Designing a nanobody against a Novosphingobium spike base protein

The target was a Novosphingobium spike base protein of the RCAP_Rcc01079 family, possibly one domain of it: MSDPFETQSDAAFAPSRAPYAIVPNDTEQLALVPKGIYVGTGGDIVLRGIDGTTDVIYRNLPDASFVAVRALYVRATGTTAADLVGEA

The starting nanobody was: QVQLQESGGGSVQAGGSLKLSCAASGRTDGIDIMGWFRQAPGQDREFVATISWSGRTAYADSVKGRFTISRDNAKNTGYLQMNSLKPEDTAVYYCAAFLLDSRTNELSDTYWGQGTQVTVSS

Structure prediction before any mutation:
Amino acid sequence: MSDPFETQSDAAFAPSRAPYAIVPNDTEQLALVPKGIYVGTGGDIVLRGIDGTTDVIYRNLPDASFVAVRALYVRATGTTAADLVGEA
Amino acid sequence: QVQLQESGGGSVQAGGSLKLSCAASGRTDGIDIMGWFRQAPGQDREFVATISWSGRTAYADSVKGRFTISRDNAKNTGYLQMNSLKPEDTAVYYCAAFLLDSRTNELSDTYWGQGTQVTVSS
């Protein structure tokens, strides 16, 4: 594998190395805490951040948008956005 | 404080339809998200459908195309129209509501109704 950046430290602001599909779920944590969430189909997202004690709602996200949040949960209830990708 | 009361459950044959209602009372001025959940015997409560105050909806894959969630904000009432019912839809159906603090965008803990039984015979 030829990666010219392989010695560079990973950080929350660095490009995603392991993007994955987010399936909203009310009870299960995300498999990985992403650096942010790509929103393919716009709508609302209910999520809890890694330091959050409560859920919050992001409303009216546009198609093909990005939310800079390190989320622990993305809930099925209240989330109407779709085609979500965790940028891990 | 919010109280939720479900109604409209009952027994139907497979292929039939039912419409559930969820009436909210008490301090309802902050209800932002309403939802329906169901629990069959021996299983965990599962998400069915959700609707925002503005009418945006989402559904569990198992009910898409068959169930329709709606709400009447003036009456503080949510609805679940269930068509093409199958025996596996048999469960107690719970209405849920979540209040939004518009200053913080934080959602409350869930308010639950008492549940209404839906039984679908093959």

The target's site combined strand residues Val46, Val56 and Ile57 with loops bearing Asp44, Asp55, Arg59 and Ala76 through Thr80. Numbering runs sequentially along each chain, not by an antibody scheme. Every structure and outcome here was computed rather than measured. Each variant was made from the best nanobody so far, which I'll call the parent.

Let's begin with alanine 58 to histidine, in CDR2, where the alanine rested against target Thr80. My guess from the prediction was that this weakened binding. No reliable pose emerged, though histidine may have been too bulky.

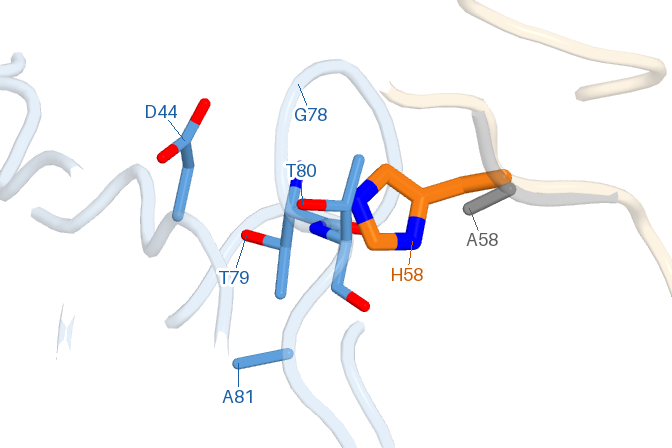
Alanine 58 to histidine, overlaid on the parent's pose near target Thr79 and Thr80, with the old side chain gray, the new orange and target residues blue. Only one of the repeated predictions is pictured each time, with dashes for its possible hydrogen bonds; the text goes by what most predictions agree on, which may be fewer bonds.

Aspartate 32 to serine changed a CDR1 residue that formed a salt bridge with target Arg59. Predicted affinity decreased. The variant could not be placed with confidence, plausibly because serine lacked the pairing charge.

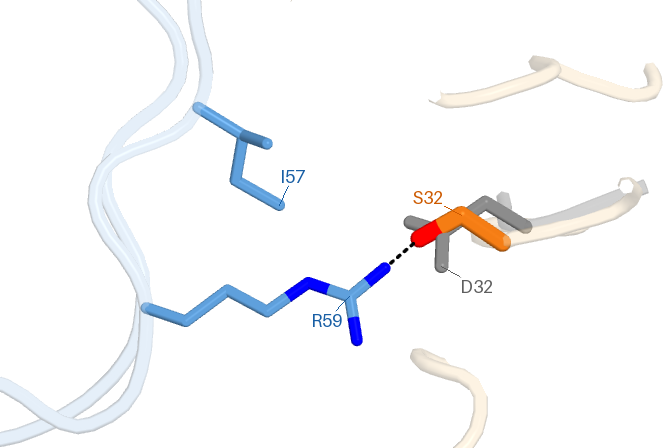
Aspartate 32 to serine, with target Ile57 and Arg59.

Next came isoleucine 33 to leucine, tryptophan 53 to arginine and leucine 107 to isoleucine, one in each CDR. The originals touched target Gly78, Arg59 and Val46 respectively, and Leu107 also shared a backbone hydrogen bond with target Asp55. Modelled binding was weaker than the parent's. The pose was uncertain, and no single mutation could be blamed.

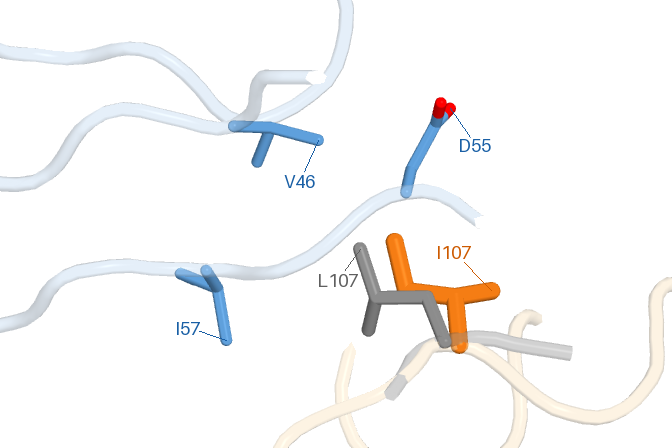
Leucine 107 to isoleucine, with target Val46, Asp55 and Ile57.

Aspartate 32 to tyrosine came with glutamate 106 to arginine, replacing the partners of target Arg59 and Thr54. Carrying both, the binder was impaired in predicted binding. No dependable pose resulted, but removing the salt bridge was again a suspect.

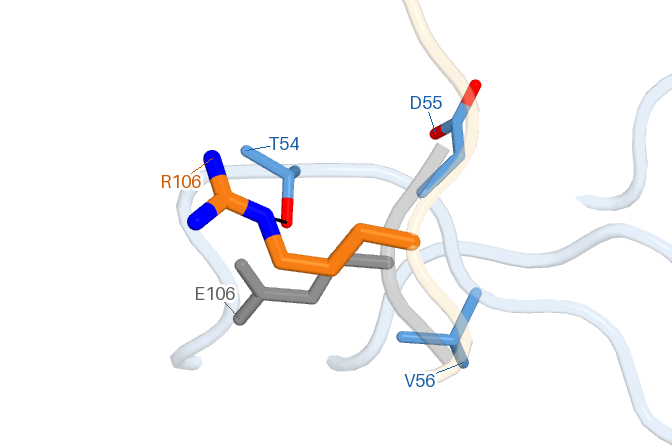
Glutamate 106 to arginine, with target Thr54, Asp55 and Val56.

Alanine 58 to threonine revisited the contact with target Thr80. With it, the binder was expected to bind less avidly. Its placement was unresolved, although two larger residues faring worse suggested limited room.

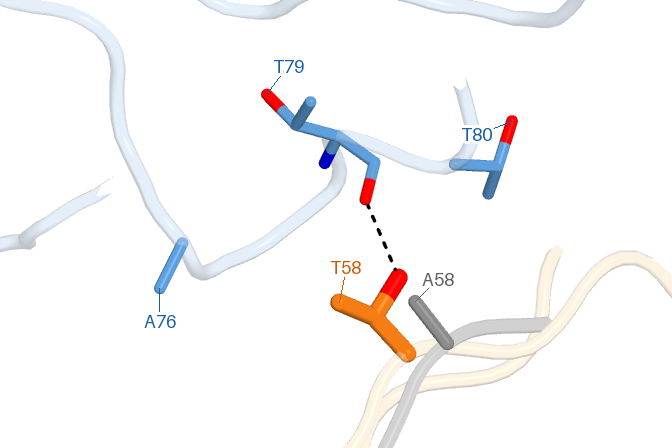
Alanine 58 to threonine, with target Ala76, Thr79 and Thr80.

Leucine 100 to tyrosine altered a CDR3 residue that only grazed target Ile57 and Arg59. As a result, computed affinity increased greatly, and this became the parent. Tyr100 lay against target Val46 and Ile57, and binder Ile33 and Asn105 also settled against that isoleucine, while binder Leu107 left the valine. The broad ring probably covered this hydrophobic patch better than leucine had.

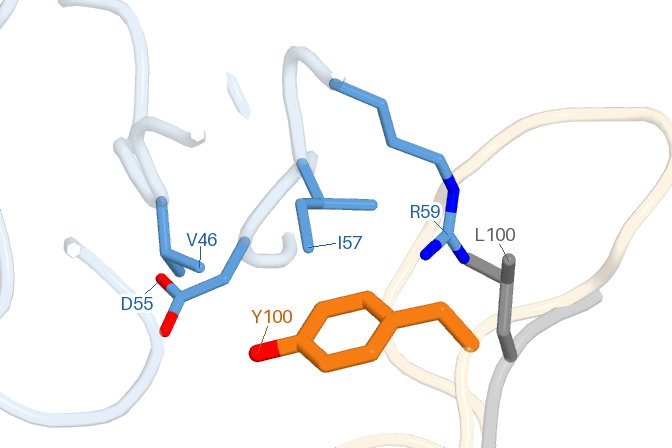
Leucine 100 to tyrosine, with target Val46, Ile57 and Arg59.

Tyrosine 100 to tryptophan then enlarged the ring lying on target Val46 and Ile57. My reading of the prediction was that binding weakened. Tryptophan additionally reached target Asp55 and Val56, but binder Ile33 lost target Ile57. Touching more residues apparently did not mean fitting better.

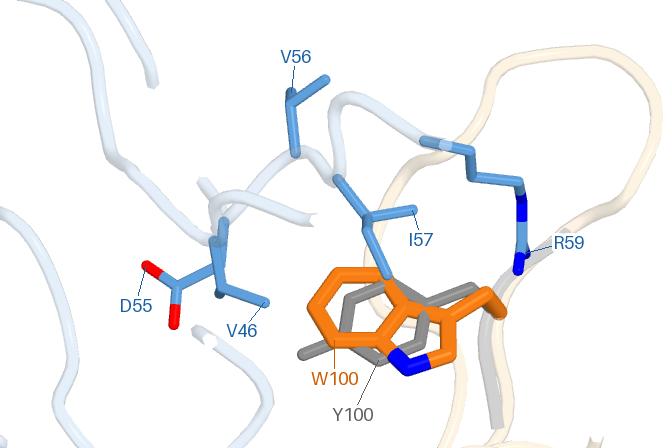
Tyrosine 100 to tryptophan, with target Val46, Asp55, Val56 and Ile57.

Leucine 99 to aspartate, at a position without lasting target contact, accompanied tyrosine 100 to phenylalanine on the hydrophobic patch. Predicted affinity was roughly maintained, and the parent stayed. Phe100 kept target Val46 and Ile57 and added Asp55, suggesting that the ring mattered more than its hydroxyl.

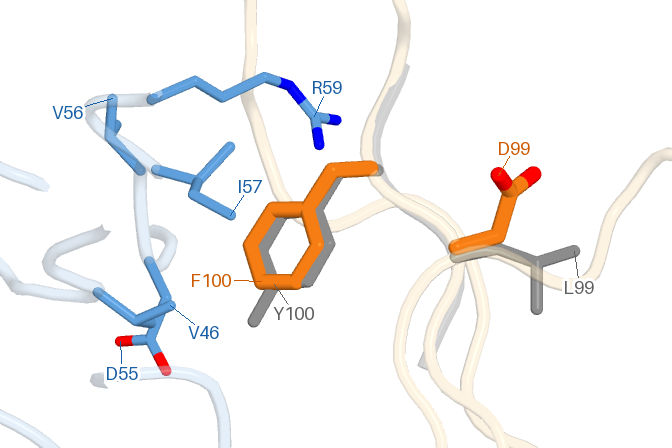
Leucine 99 to aspartate and tyrosine 100 to phenylalanine, with target Val46, Asp55 and Ile57.

Tyrosine 100 to phenylalanine was also paired with tryptophan 53 to arginine, whose tryptophan no longer touched the target consistently. Modelled binding was about as strong as in the parent, which was retained. Arg53 found no stable partner, and phenylalanine again seemed an adequate cover for the patch, although binder Ile33 lost target Ile57.

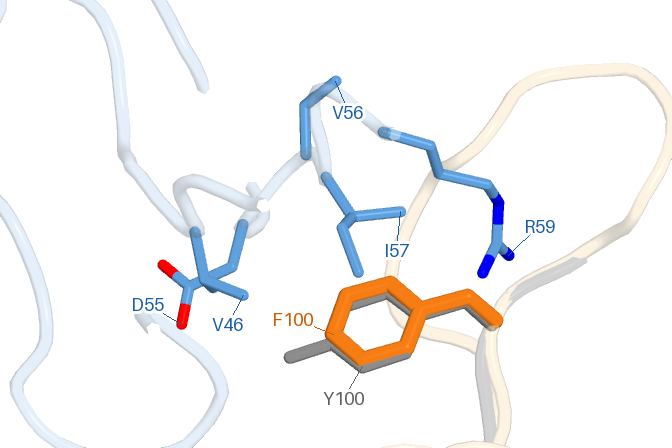
Tyrosine 100 to phenylalanine, with target Val46 and Ile57.

Arginine 56 to glutamine replaced a CDR2 residue that formed a salt bridge with target Asp44, hydrogen-bonded to Asn60 and leaned on Thr80. Carrying it, the binder was poorer in predicted binding. Gln56 held on to target Thr80 and added a hydrogen bond there, which presumably did not repay the loss of the other partners.

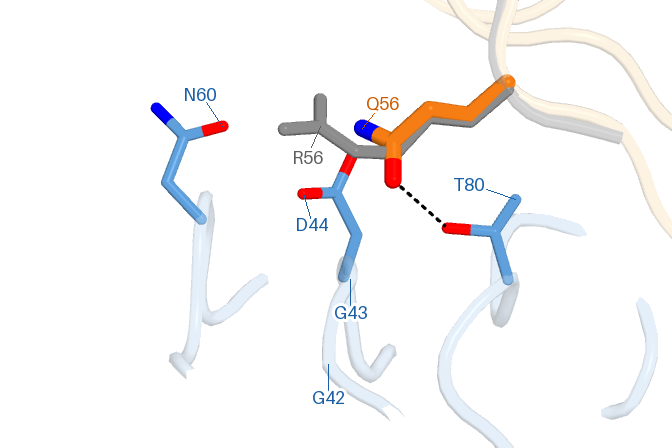
Arginine 56 to glutamine, with target Asp44, Asn60 and Thr80.

Aspartate 32 to tyrosine was then made alone, opposite target Arg59. With it, the binder was expected to bind far less avidly. There was no trustworthy pose, but every variant lacking this aspartate had suffered, pointing to a need for its negative charge.

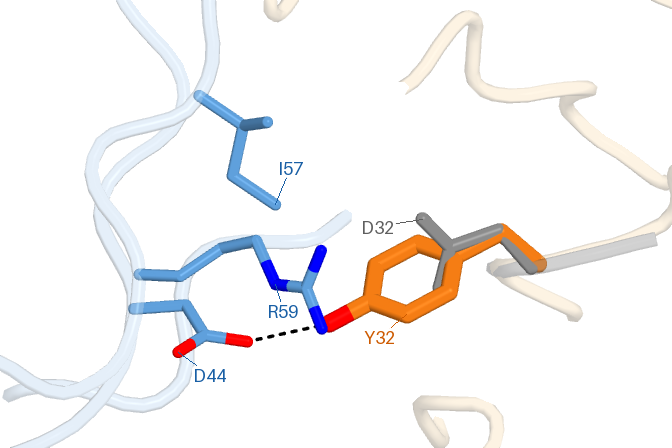
Aspartate 32 to tyrosine, with target Asp44, Ile57 and Arg59.

Serine 52 to asparagine came together with arginine 56 to glutamine. The serine merely brushed target Asp44, the arginine's salt-bridge partner. As a result of the pair, computed affinity increased, giving a new parent. Asn52 hydrogen-bonded to target Asp44 and Gln56 to target Thr80, from which binder Ala58 eased away. Since glutamine alone had been unfavorable, asparagine evidently made the difference, perhaps by giving the aspartate a replacement partner.

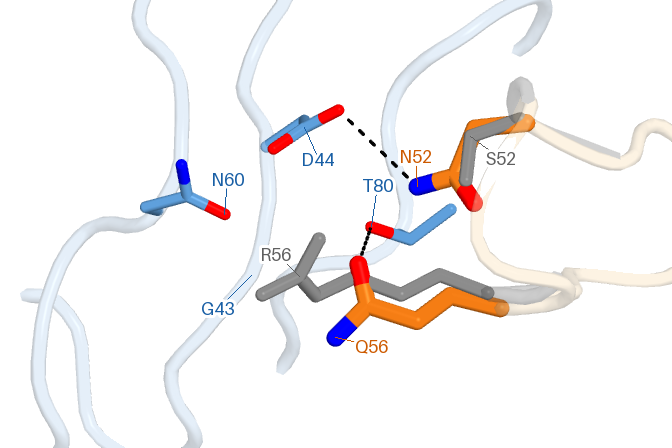
Serine 52 to asparagine and arginine 56 to glutamine, with target Asp44 and Thr80.

Alanine 58 to proline was combined with tyrosine 100 to phenylalanine. The alanine now only skimmed target Thr79 and Thr80, while the tyrosine covered Val46 and Ile57. I took the prediction to mean much weaker binding. Phe100 kept its patch and Pro58 met target Thr80, but binder Thr50 lost its hydrogen bond to the backbone of target Gly78, and binder Ile33 lost target Ile57. Phenylalanine had been tolerated before, so I suspected that proline distorted the CDR2 backbone.

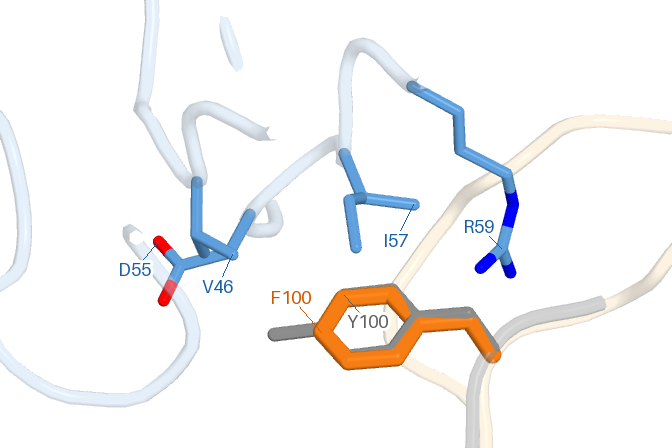
Tyrosine 100 to phenylalanine, with target Val46, Asp55 and Ile57.

Phenylalanine 98 to leucine and asparagine 105 to lysine both fell in CDR3. Phe98 pressed on target Thr77. Asn105 lay against target Ile57, paired with its backbone, and hydrogen-bonded to target Arg59. The variant's predicted affinity decreased. Leu98 scarcely reached the threonine, Lys105 held no lasting contact, and binder Phe37 and Tyr100 lost target Thr77 and Val46 respectively. Despite some new contacts elsewhere, either mutation could have loosened the fit.

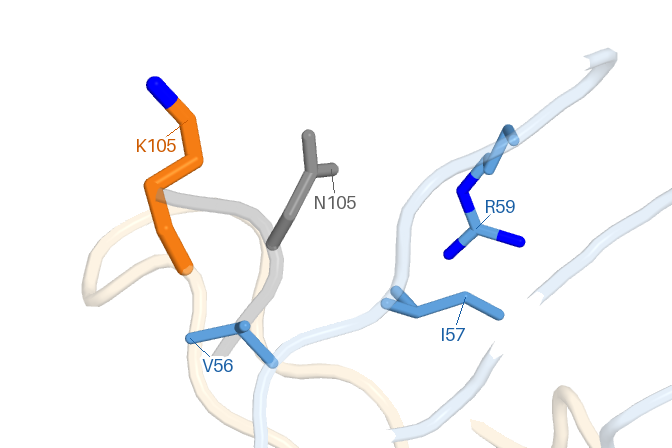
Asparagine 105 to lysine, with target Val56, Ile57 and Arg59.

Isoleucine 33 to valine and tyrosine 100 to threonine shortened two side chains that shared target Ile57 and also touched Gly78 and Val46 respectively. Modelled binding was far weaker than the parent's. Val33 sat against target Thr77 and Gly78, while Thr100 hardly reached the target. Losing the ring was the likeliest cause, though valine may have contributed.

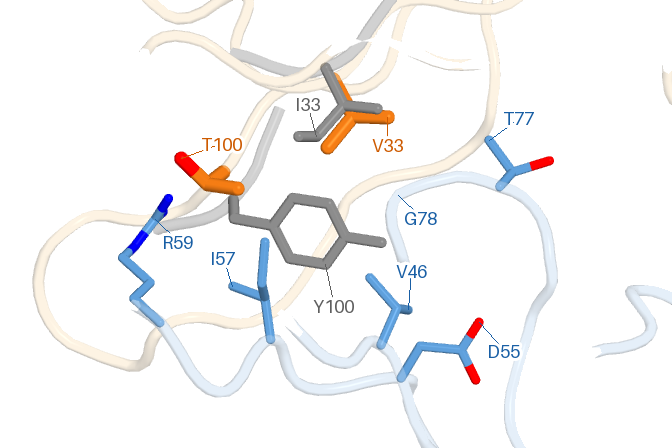
Isoleucine 33 to valine and tyrosine 100 to threonine, with target Val46, Ile57, Thr77 and Gly78.

Asparagine 105 to histidine changed that partner of target Ile57 and Arg59 by itself. Carrying it, the binder was severely impaired in predicted binding. His105 only grazed target Val56 and Ile57, the backbone pairing vanished, and binder Ile33 and Tyr100 lost target Ile57 and Val46 respectively. So even a backbone bond seemed to depend on a side chain that fitted.

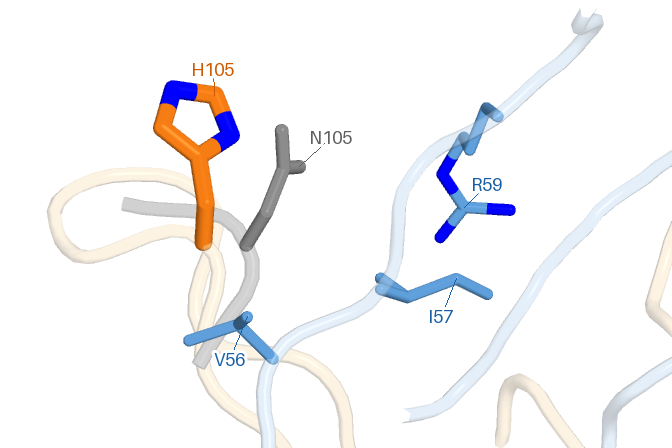
Asparagine 105 to histidine, with target Val56, Ile57 and Arg59.

Tryptophan 53 to arginine, threonine 57 to alanine and leucine 99 to aspartate came together. Thr57 lightly touched target Thr80, and the others had no consistent partner. With these, the binder was expected to bind more avidly, and all three were kept. The contacts were essentially unchanged and did not explain the gain.

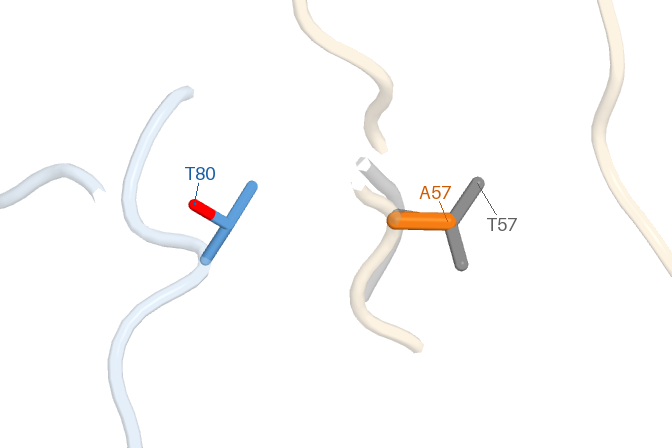
Threonine 57 to alanine, with target Thr80.

That variant was the best overall, predicted to bind far better than the start. It carried Asn52, Arg53, Gln56, Ala57, Asp99 and Tyr100, and its sequence was: QVQLQESGGGSVQAGGSLKLSCAASGRTDGIDIMGWFRQAPGQDREFVATINRSGQAAYADSVKGRFTISRDNAKNTGYLQMNSLKPEDTAVYYCAAFDYDSRTNELSDTYWGQGTQVTVSS

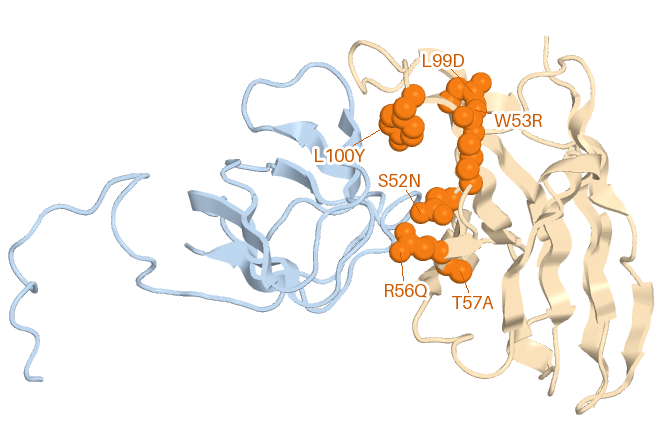
The final complex, with the target pale blue, the binder pale orange and side chains differing from the start as orange spheres.

So what did this target want? The predictions favored tyrosine at binder position 100 over target Val46 and Ile57, with phenylalanine a plausible substitute. They favored an aspartate at 32 facing target Arg59, and an asparagine at 105, which with binder Leu107 paired with the target's backbone at Ile57 and Asp55. In CDR2 they favored the amides Asn52 and Gln56 together, bonding to target Asp44 and Thr80. Binder Ile33 added hydrophobic cover on target Ile57, while binder Phe37, Phe47, Thr50 and Phe98 surrounded target Thr77.

The predictions argued against removing the charge at 32, enlarging Ala58, replacing Asn105 with a larger residue, introducing Gln56 alone, or putting tryptophan or, probably, a small side chain at 100.